Nanobody recognition of an Aeromonas LSM domain-containing protein

The target, from an LSM domain-containing protein of Aeromonas: MASEHEIRSMIGKRVMLEKKSGAKFFGTLLSFQKERNRVTLGNLTIINKSGGITSTTEKRYFNADSKITPEIA

The starting binder, a nanobody (VHH): QVQLQESGGGLVQAGGSLRLSCVASGRTFSDLVVVWFRQAPGKERKFVAAIYRGNTDYAESVKGRFTISRDNAKNTVHLQMNSLKPEDTAVYYCHSMDVDVFREYWGKGTQVTVSS

In silico complex, binder last:
Amino acid sequence: MASEHEIRSMIGKRVMLEKKSGAKFFGTLLSFQKERNRVTLGNLTIINKSGGITSTTEKRYFNADSKITPEIA
Amino acid sequence: QVQLQESGGGLVQAGGSLRLSCVASGRTFSDLVVVWFRQAPGKERKFVAAIYRGNTDYAESVKGRFTISRDNAKNTVHLQMNSLKPEDTAVYYCHSMDVDVFREYWGKGTQVTVSS
């Protein structure tokens, strides 16, 4: 689980967020609201657990405890 | 490490067709997400179509006219563009994502120009 510092270091960068359901969300980390335990992602490509794919420009909110992975170099 | 190369762009009259190709070097496309984006002059880059294994998605503006497909034997993804309109004029970019270790790759783009 990423620390507050790690999450803030990823703001503005592309990340992969994985929900407990197994769905994966690839997007730009736009903000982190610690008090609400929430991150905001935009410009998403979404892969559900069955492999279905969707893309959207809508911003979405996620639990900050989700598995968040920065793009590897 | 991974290089993406687009091809198949060009000048075509409205109502015509083009077939874009994106070839990856350095690894197989079969487990990657592949997305086509396009960018018209002075505009933001916009989603066109995506493929992941056997699943696809399309922007509403291209549904029924464009078809994305994958040829695993040639490590190539195609975008078949039919019934082209001047509004489809843009640089088309191939984009790919490794979903396991999360890494993104971009091609340099191929120009599509549709004249009326």

The site lay mostly on the target's strands. The binder's CDR1 and CDR2 met the stretch from target Ile47 to Ser55. CDR3 covered a nonpolar patch formed by target Met16, Phe26 and Ile72, along with the target's charged Arg14, Lys24 and Glu71.

All structures and binding effects described here were predicted by calculation, and none was measured. Residues are numbered sequentially along each chain, without an antibody scheme. Each step changed the binder and was compared with the baseline, the best design up to that point.

Step 1. D98G removed the side chain of Asp98, a CDR3 residue with no steady target contact. The calculation favored the change, and it entered the baseline. Gly98 only grazed target Phe26, but the binder's neighboring Val99 gained packing against target Lys24. Glycine may have let the loop settle more closely, or spared it a charge near a nonpolar surface.

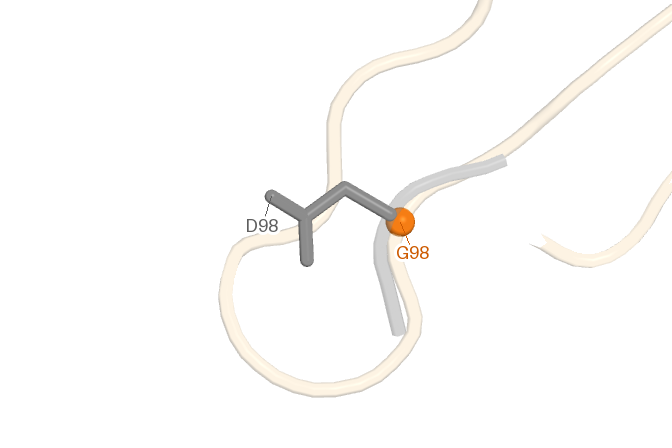
D98G, with the old side chain gray and the new residue orange; target residues, blue in close-ups, are too distant to be drawn here. Only one of the repeated predictions is pictured each time, with dashes for its possible hydrogen bonds; the text counts only contacts that most of the models share.

Step 2. In CDR2, Y52K replaced a tyrosine that rested on target Ile47 and Gly51. It was strongly disfavored. Lys52 touched target Ile53 instead, while binder Val33 lost target Ile47 and binder Asn55 lost its packing on target Gly51 and Gly52. A flexible, charged chain was probably a poor substitute for a broad ring on this nonpolar surface.

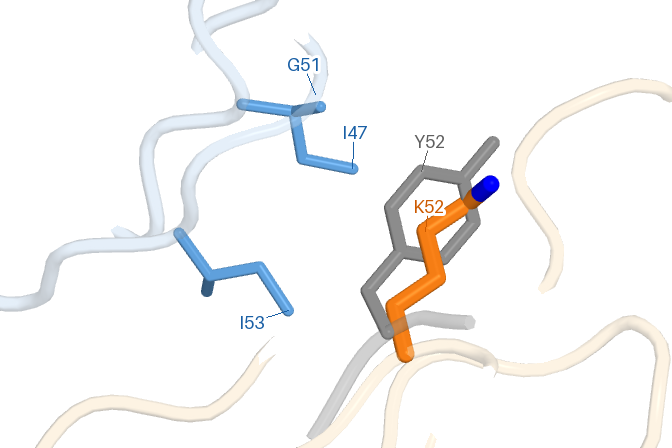
Y52K with target Ile47, Gly51 and Ile53.

Step 3. E104F altered Glu104 of CDR3, which packed against target Arg14 and Glu71. It formed a salt bridge with the former and a backbone hydrogen bond to the latter, despite their like charges. The calculation strongly disfavored the change. Phe104 kept the packing but neither polar bond, and binder Val101 lost target Ile72. A bulky ring likely suited these charged neighbors poorly.

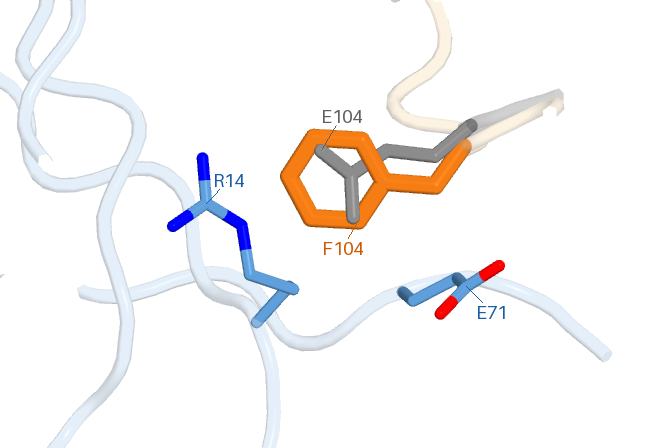
E104F with target Arg14 and Glu71.

Step 4. E104N put a shorter, neutral amide in place of the same glutamate beside target Arg14 and Glu71. This variant was disfavored. Asn104 kept the packing and the backbone bond and added a hydrogen bond to Glu71, but had no salt bridge. Binder Val99 and Val101 also lost target Phe26 and Ile72, respectively. The new bond apparently did not offset the combined losses.

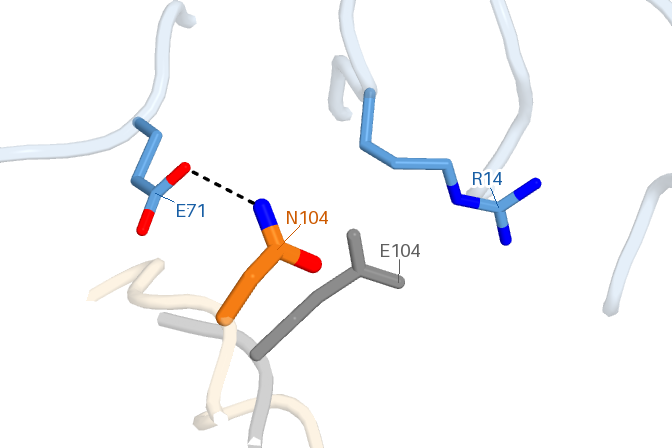
E104N with target Arg14 and Glu71.

Step 5. G54T/E104S combined a change at CDR2 Gly54, which had no steady contact, with removal of the glutamate paired with target Arg14. The calculation was about indifferent, and the baseline stood. Thr54 found no partner, Ser104 hydrogen-bonded to target Glu71, and binder Val99 and Val101 lost packing on target Lys24 and Ile72. The salt bridge thus seemed dispensable in this pair, though whether the small serine was tolerated or Thr54 compensated was unresolved.

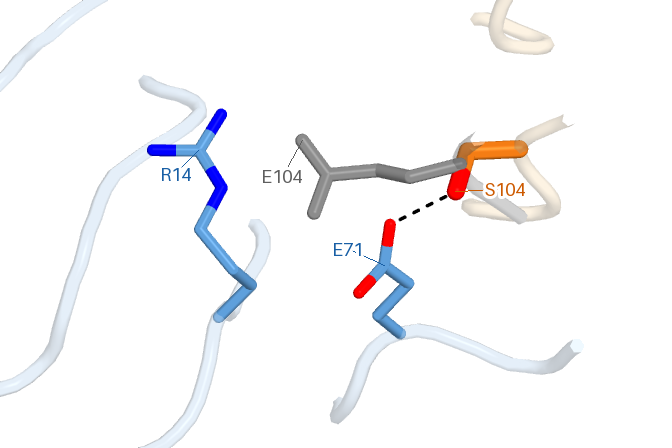
E104S with target Arg14 and Glu71.

Step 6. L32D placed a carboxylate in CDR1, where Leu32 made no lasting contact with the target. Favored by the calculation, it was carried forward. Asp32 had no steady partner either, but binder Val33 gained target Ile53 and binder Val99 gained target Ile47. The benefit was probably indirect, perhaps through the positioning of the loops.

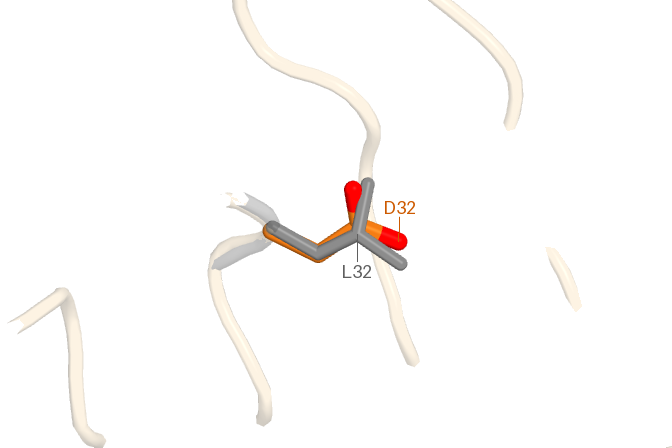
L32D, with no target residue near enough to be drawn.

Step 7. F102M changed the CDR3 residue that lay against target Arg14, Val15, Met16, Phe26, Pro70 and Glu71 and shared a backbone hydrogen bond with target Ile72. Methionine was strongly disfavored. It kept all these partners, although binder Asn55 lost packing on target Gly51 and binder Val99 lost target Phe26. The local contacts did not explain the penalty, but a flat, rigid ring may have filled the space better than a flexible thioether.

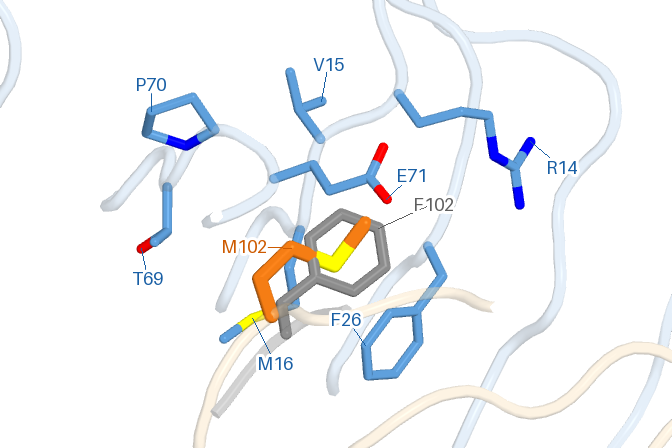
F102M with target Arg14, Val15, Met16, Phe26, Thr69, Pro70 and Glu71.

Step 8. N55L/F102M joined that methionine to a change at CDR2 Asn55, which touched target Gly51 and Gly52 and hydrogen-bonded to the Gly51 backbone. The calculation strongly disfavored the pair and could not place the binder reliably. Leucine has no side-chain group for that bond, but its share was unclear because F102M was already costly alone.

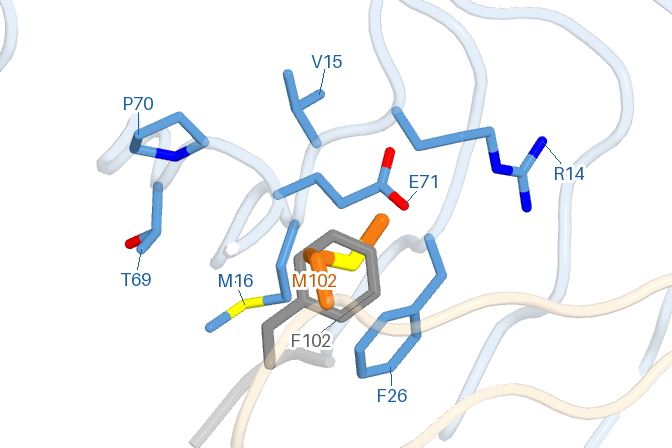
F102M with target residues including Arg14, Met16, Phe26 and Pro70.

Step 9. V101Y/R103Q changed two CDR3 residues that both leaned on target Ile72. The combination was disfavored. Both new residues still touched Ile72, and Gln103 added hydrogen bonds to the backbone of target Ile72 and Ala73. These contacts did not account for the result, which could have reflected the larger ring or the lost positive charge.

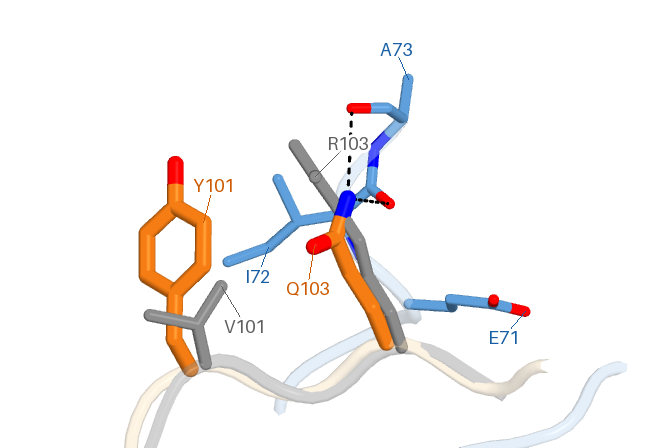
V101Y/R103Q with target Glu71, Ile72 and Ala73.

Step 10. Y52T kept a hydroxyl but removed the ring of Tyr52, which in this baseline spanned target Ile47 and Ile53. The calculation disfavored it by a wide margin. Thr52 reached only Ile53. Binder Asp57 gained a hydrogen bond to that residue's backbone, but binder Val33, Asn55 and Asp57 all lost packing. Threonine was probably too short to cover both isoleucines.

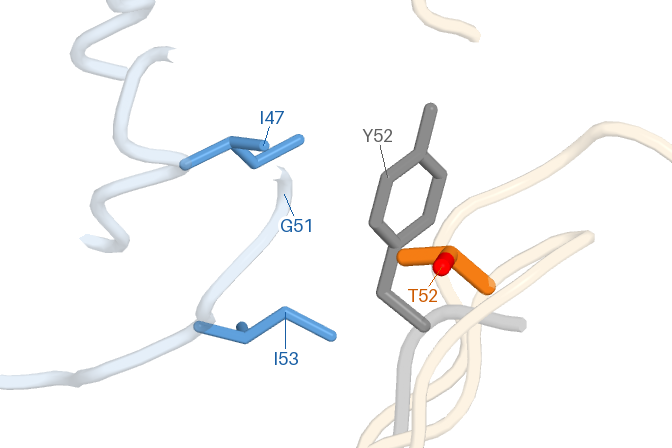
Y52T with target Ile47, Gly51 and Ile53.

Step 11. R103K exchanged one positive side chain for another where Arg103 lay against target Ile72. Lysine was favored and became part of the baseline. It retained Ile72 and added both packing and a salt bridge with target Glu71. Its compact ammonium group may have reached that carboxylate more readily than arginine's broad guanidinium.

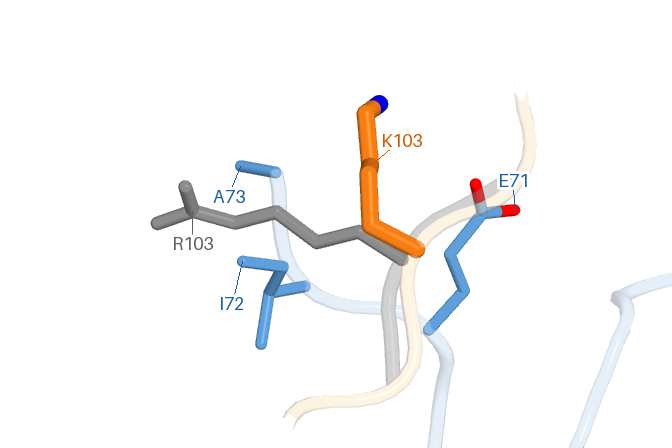
R103K with target Glu71, Ile72 and Ala73.

Step 12. Y52T was applied to the new baseline, in which Tyr52 still covered target Ile47 and Ile53. It was again strongly disfavored, and Thr52 again touched only Ile53. Contacts shifted elsewhere: framework Glu44 gained a hydrogen bond to target Thr57, for example, while binder Val99 lost target Ile47. Scattered gains apparently could not replace the ring.

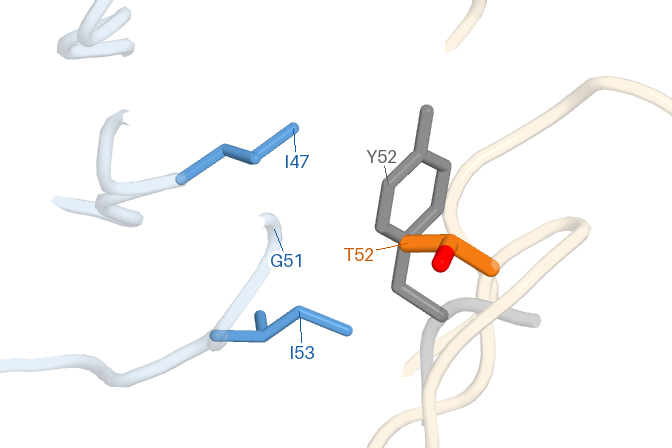
Y52T beside target Ile47, Gly51 and Ile53.

Step 13. Y52G/D57N removed the side chain over target Ile47 and Ile53 and neutralized CDR2 Asp57, which touched target Ile53 and Thr54 and hydrogen-bonded to the backbone of target Ser55. The pair was heavily disfavored, and no dependable binding arrangement emerged. Loss of the ring was a plausible cause, although the effect of Asn57 was not isolated.

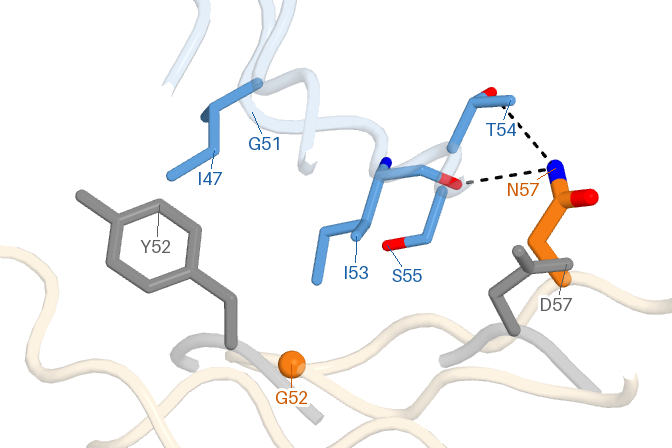
Y52G/D57N with target Ile47, Gly51, Ile53, Thr54 and Ser55.

Step 14. E104Y introduced a phenol where Glu104 bonded to target Arg14 and Glu71. The calculation strongly disfavored it. Tyr104 touched both residues without either polar bond. Some contacts appeared elsewhere, but binder Asn55, Met97 and Val99 lost packing on target Gly51, Thr45 and Ile47, respectively. As with phenylalanine, aromatic bulk seemed ill suited to this charged spot.

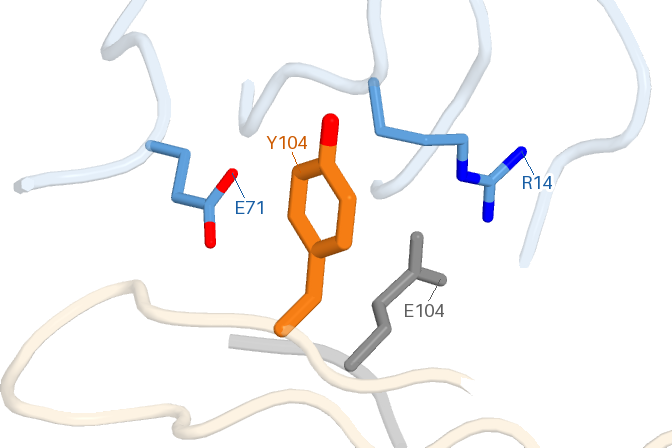
E104Y with target Arg14 and Glu71.

Step 15. T56V swapped a hydroxyl for a methyl at CDR2 Thr56, which only brushed target Ile53. It was neither favored nor disfavored, and the baseline kept threonine. Val56 made the same marginal contact, suggesting that the hydroxyl contributed little.

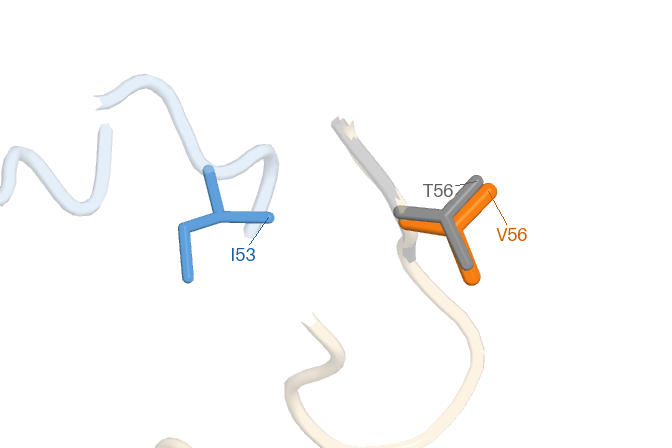
T56V with target Ile53.

Step 16. Y52K/N55G changed both the ring over target Ile47 and Ile53 and the amide bonded to the backbone of target Gly51. The calculation disfavored this sharply, leaving the binder's placement too uncertain for contacts to be assigned. Lys52 had been costly alone, and removing the Asn55 side chain may have further loosened CDR2.

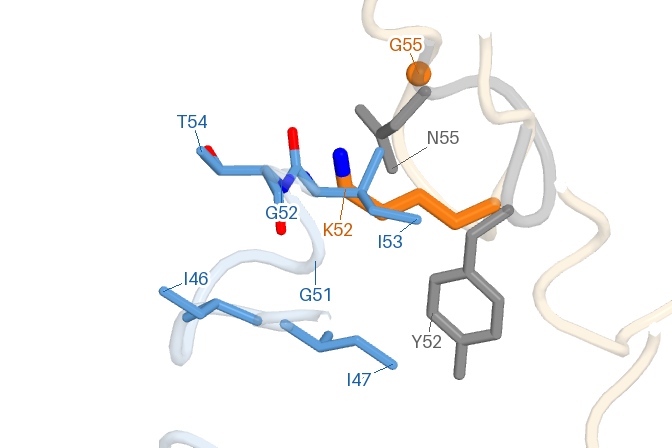
Y52K/N55G laid onto the earlier design's pose, with target Ile46, Ile47 and Gly51 through Thr54.

Step 17. V99P/K103R placed proline at CDR3 Val99, which touched target Phe26 and Ile47, and restored arginine where Lys103 met target Glu71 and Ile72. The pair was strongly disfavored. Pro99 lost the valine's packing, and Arg103 kept only Ile72. Target Lys24 gained a hydrogen bond to the Pro99 backbone and a salt bridge with binder Asp100, but these apparently did not repay the lost packing and Glu71 salt bridge. Proline's own cost was not isolated.

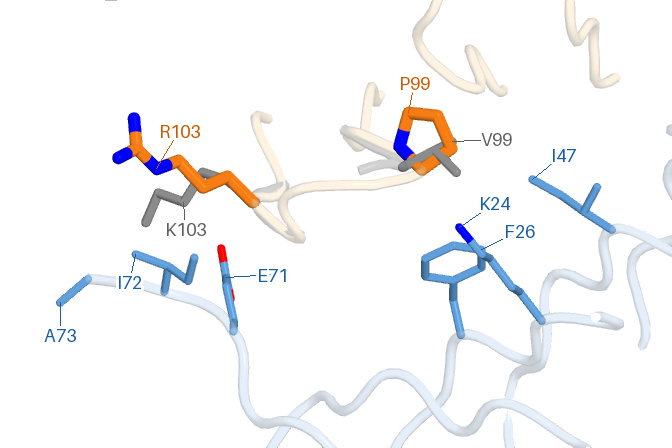
V99P/K103R with target Lys24, Phe26, Ile47, Glu71, Ile72 and Ala73.

Step 18. E104N, now alongside binder Asp32 and Lys103, replaced the glutamate bonded to target Arg14 and Glu71. In this setting the calculation disfavored it strongly. Asn104 touched both residues but bonded to neither. Binder Phe37 and Phe102 gained packing, while binder Ala50, Asn55 and Met97 lost some. The absence of the Glu71 hydrogen bonds seen in step 4 may explain the larger penalty.

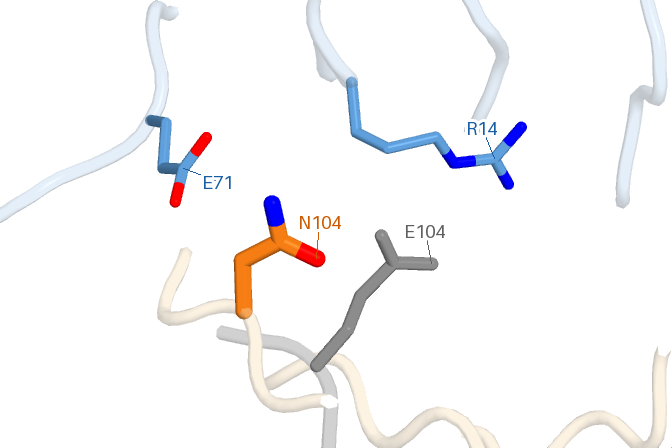
E104N beside target Arg14 and Glu71.

Step 19. T56Q/D57R lengthened Thr56, at the fringe of target Ile53, and reversed the charge of Asp57, which contacted target Ile53, Thr54 and the Ser55 backbone. The calculation favored the pair, and both changes joined the baseline. Gln56 remained peripheral, while Arg57 packed against Ile53 and hydrogen-bonded to its backbone, giving up Thr54 and Ser55. Binder Asp100 gained a salt bridge with target Lys24, and binder Val99 lost target Ile47. Arginine's ability to donate a hydrogen bond to a backbone carbonyl may have helped, but neither change was tested alone.

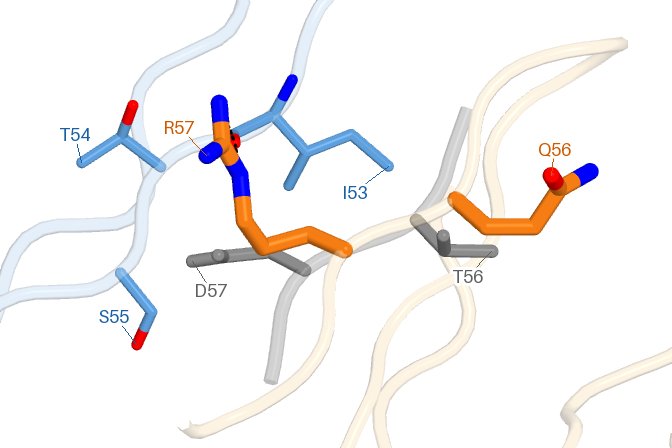
T56Q/D57R with target Ile53, Thr54 and Ser55.

The best design overall carried L32D/T56Q/D57R/D98G/R103K. The calculation strongly favored it over the start and modelled its interface with confidence.

Its sequence: QVQLQESGGGLVQAGGSLRLSCVASGRTFSDDVVVWFRQAPGKERKFVAAIYRGNQRYAESVKGRFTISRDNAKNTVHLQMNSLKPEDTAVYYCHSMGVDVFKEYWGKGTQVTVSS

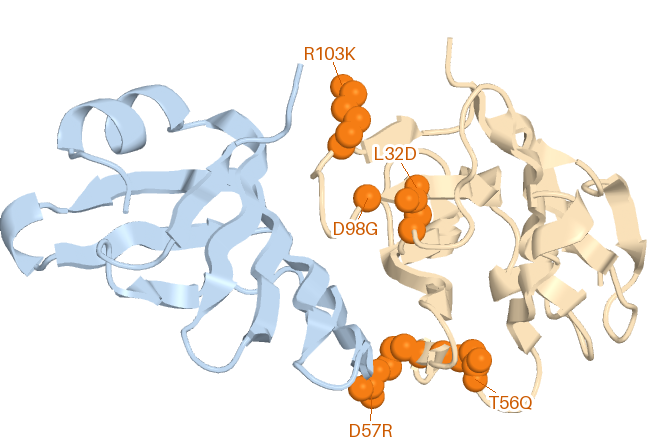
The whole final complex, with the target pale blue, the binder pale orange and the side chains that differ from the start as orange spheres.

Against this target, the predictions favored two aromatic anchors on the binder: Tyr52 across target Ile47 and Ile53, and Phe102 against the patch around target Met16 and Phe26. Beside the second anchor they favored complementary charges, with binder Lys103 meeting target Glu71 and binder Glu104 meeting target Arg14. In the final model, binder Val33, Met97, Val99 and Val101 supplied nonpolar packing, binder Asp100 paired with target Lys24, and binder Asn55 and Arg57 hydrogen-bonded to the target backbone. Arg57 was favored in company with Gln56, while Gly98 and Asp32 seemed to help the binder indirectly.

The predictions argued against small or charged residues at binder position 52, methionine at 102, and aromatic rings or asparagine at 104, where serine was tolerated in the one pairing tried. They also disfavored the CDR3 pairs V101Y/R103Q and V99P/K103R. Extra hydrogen bonds alone did not ensure better predicted binding, especially when they came at the expense of packing or charge pairing.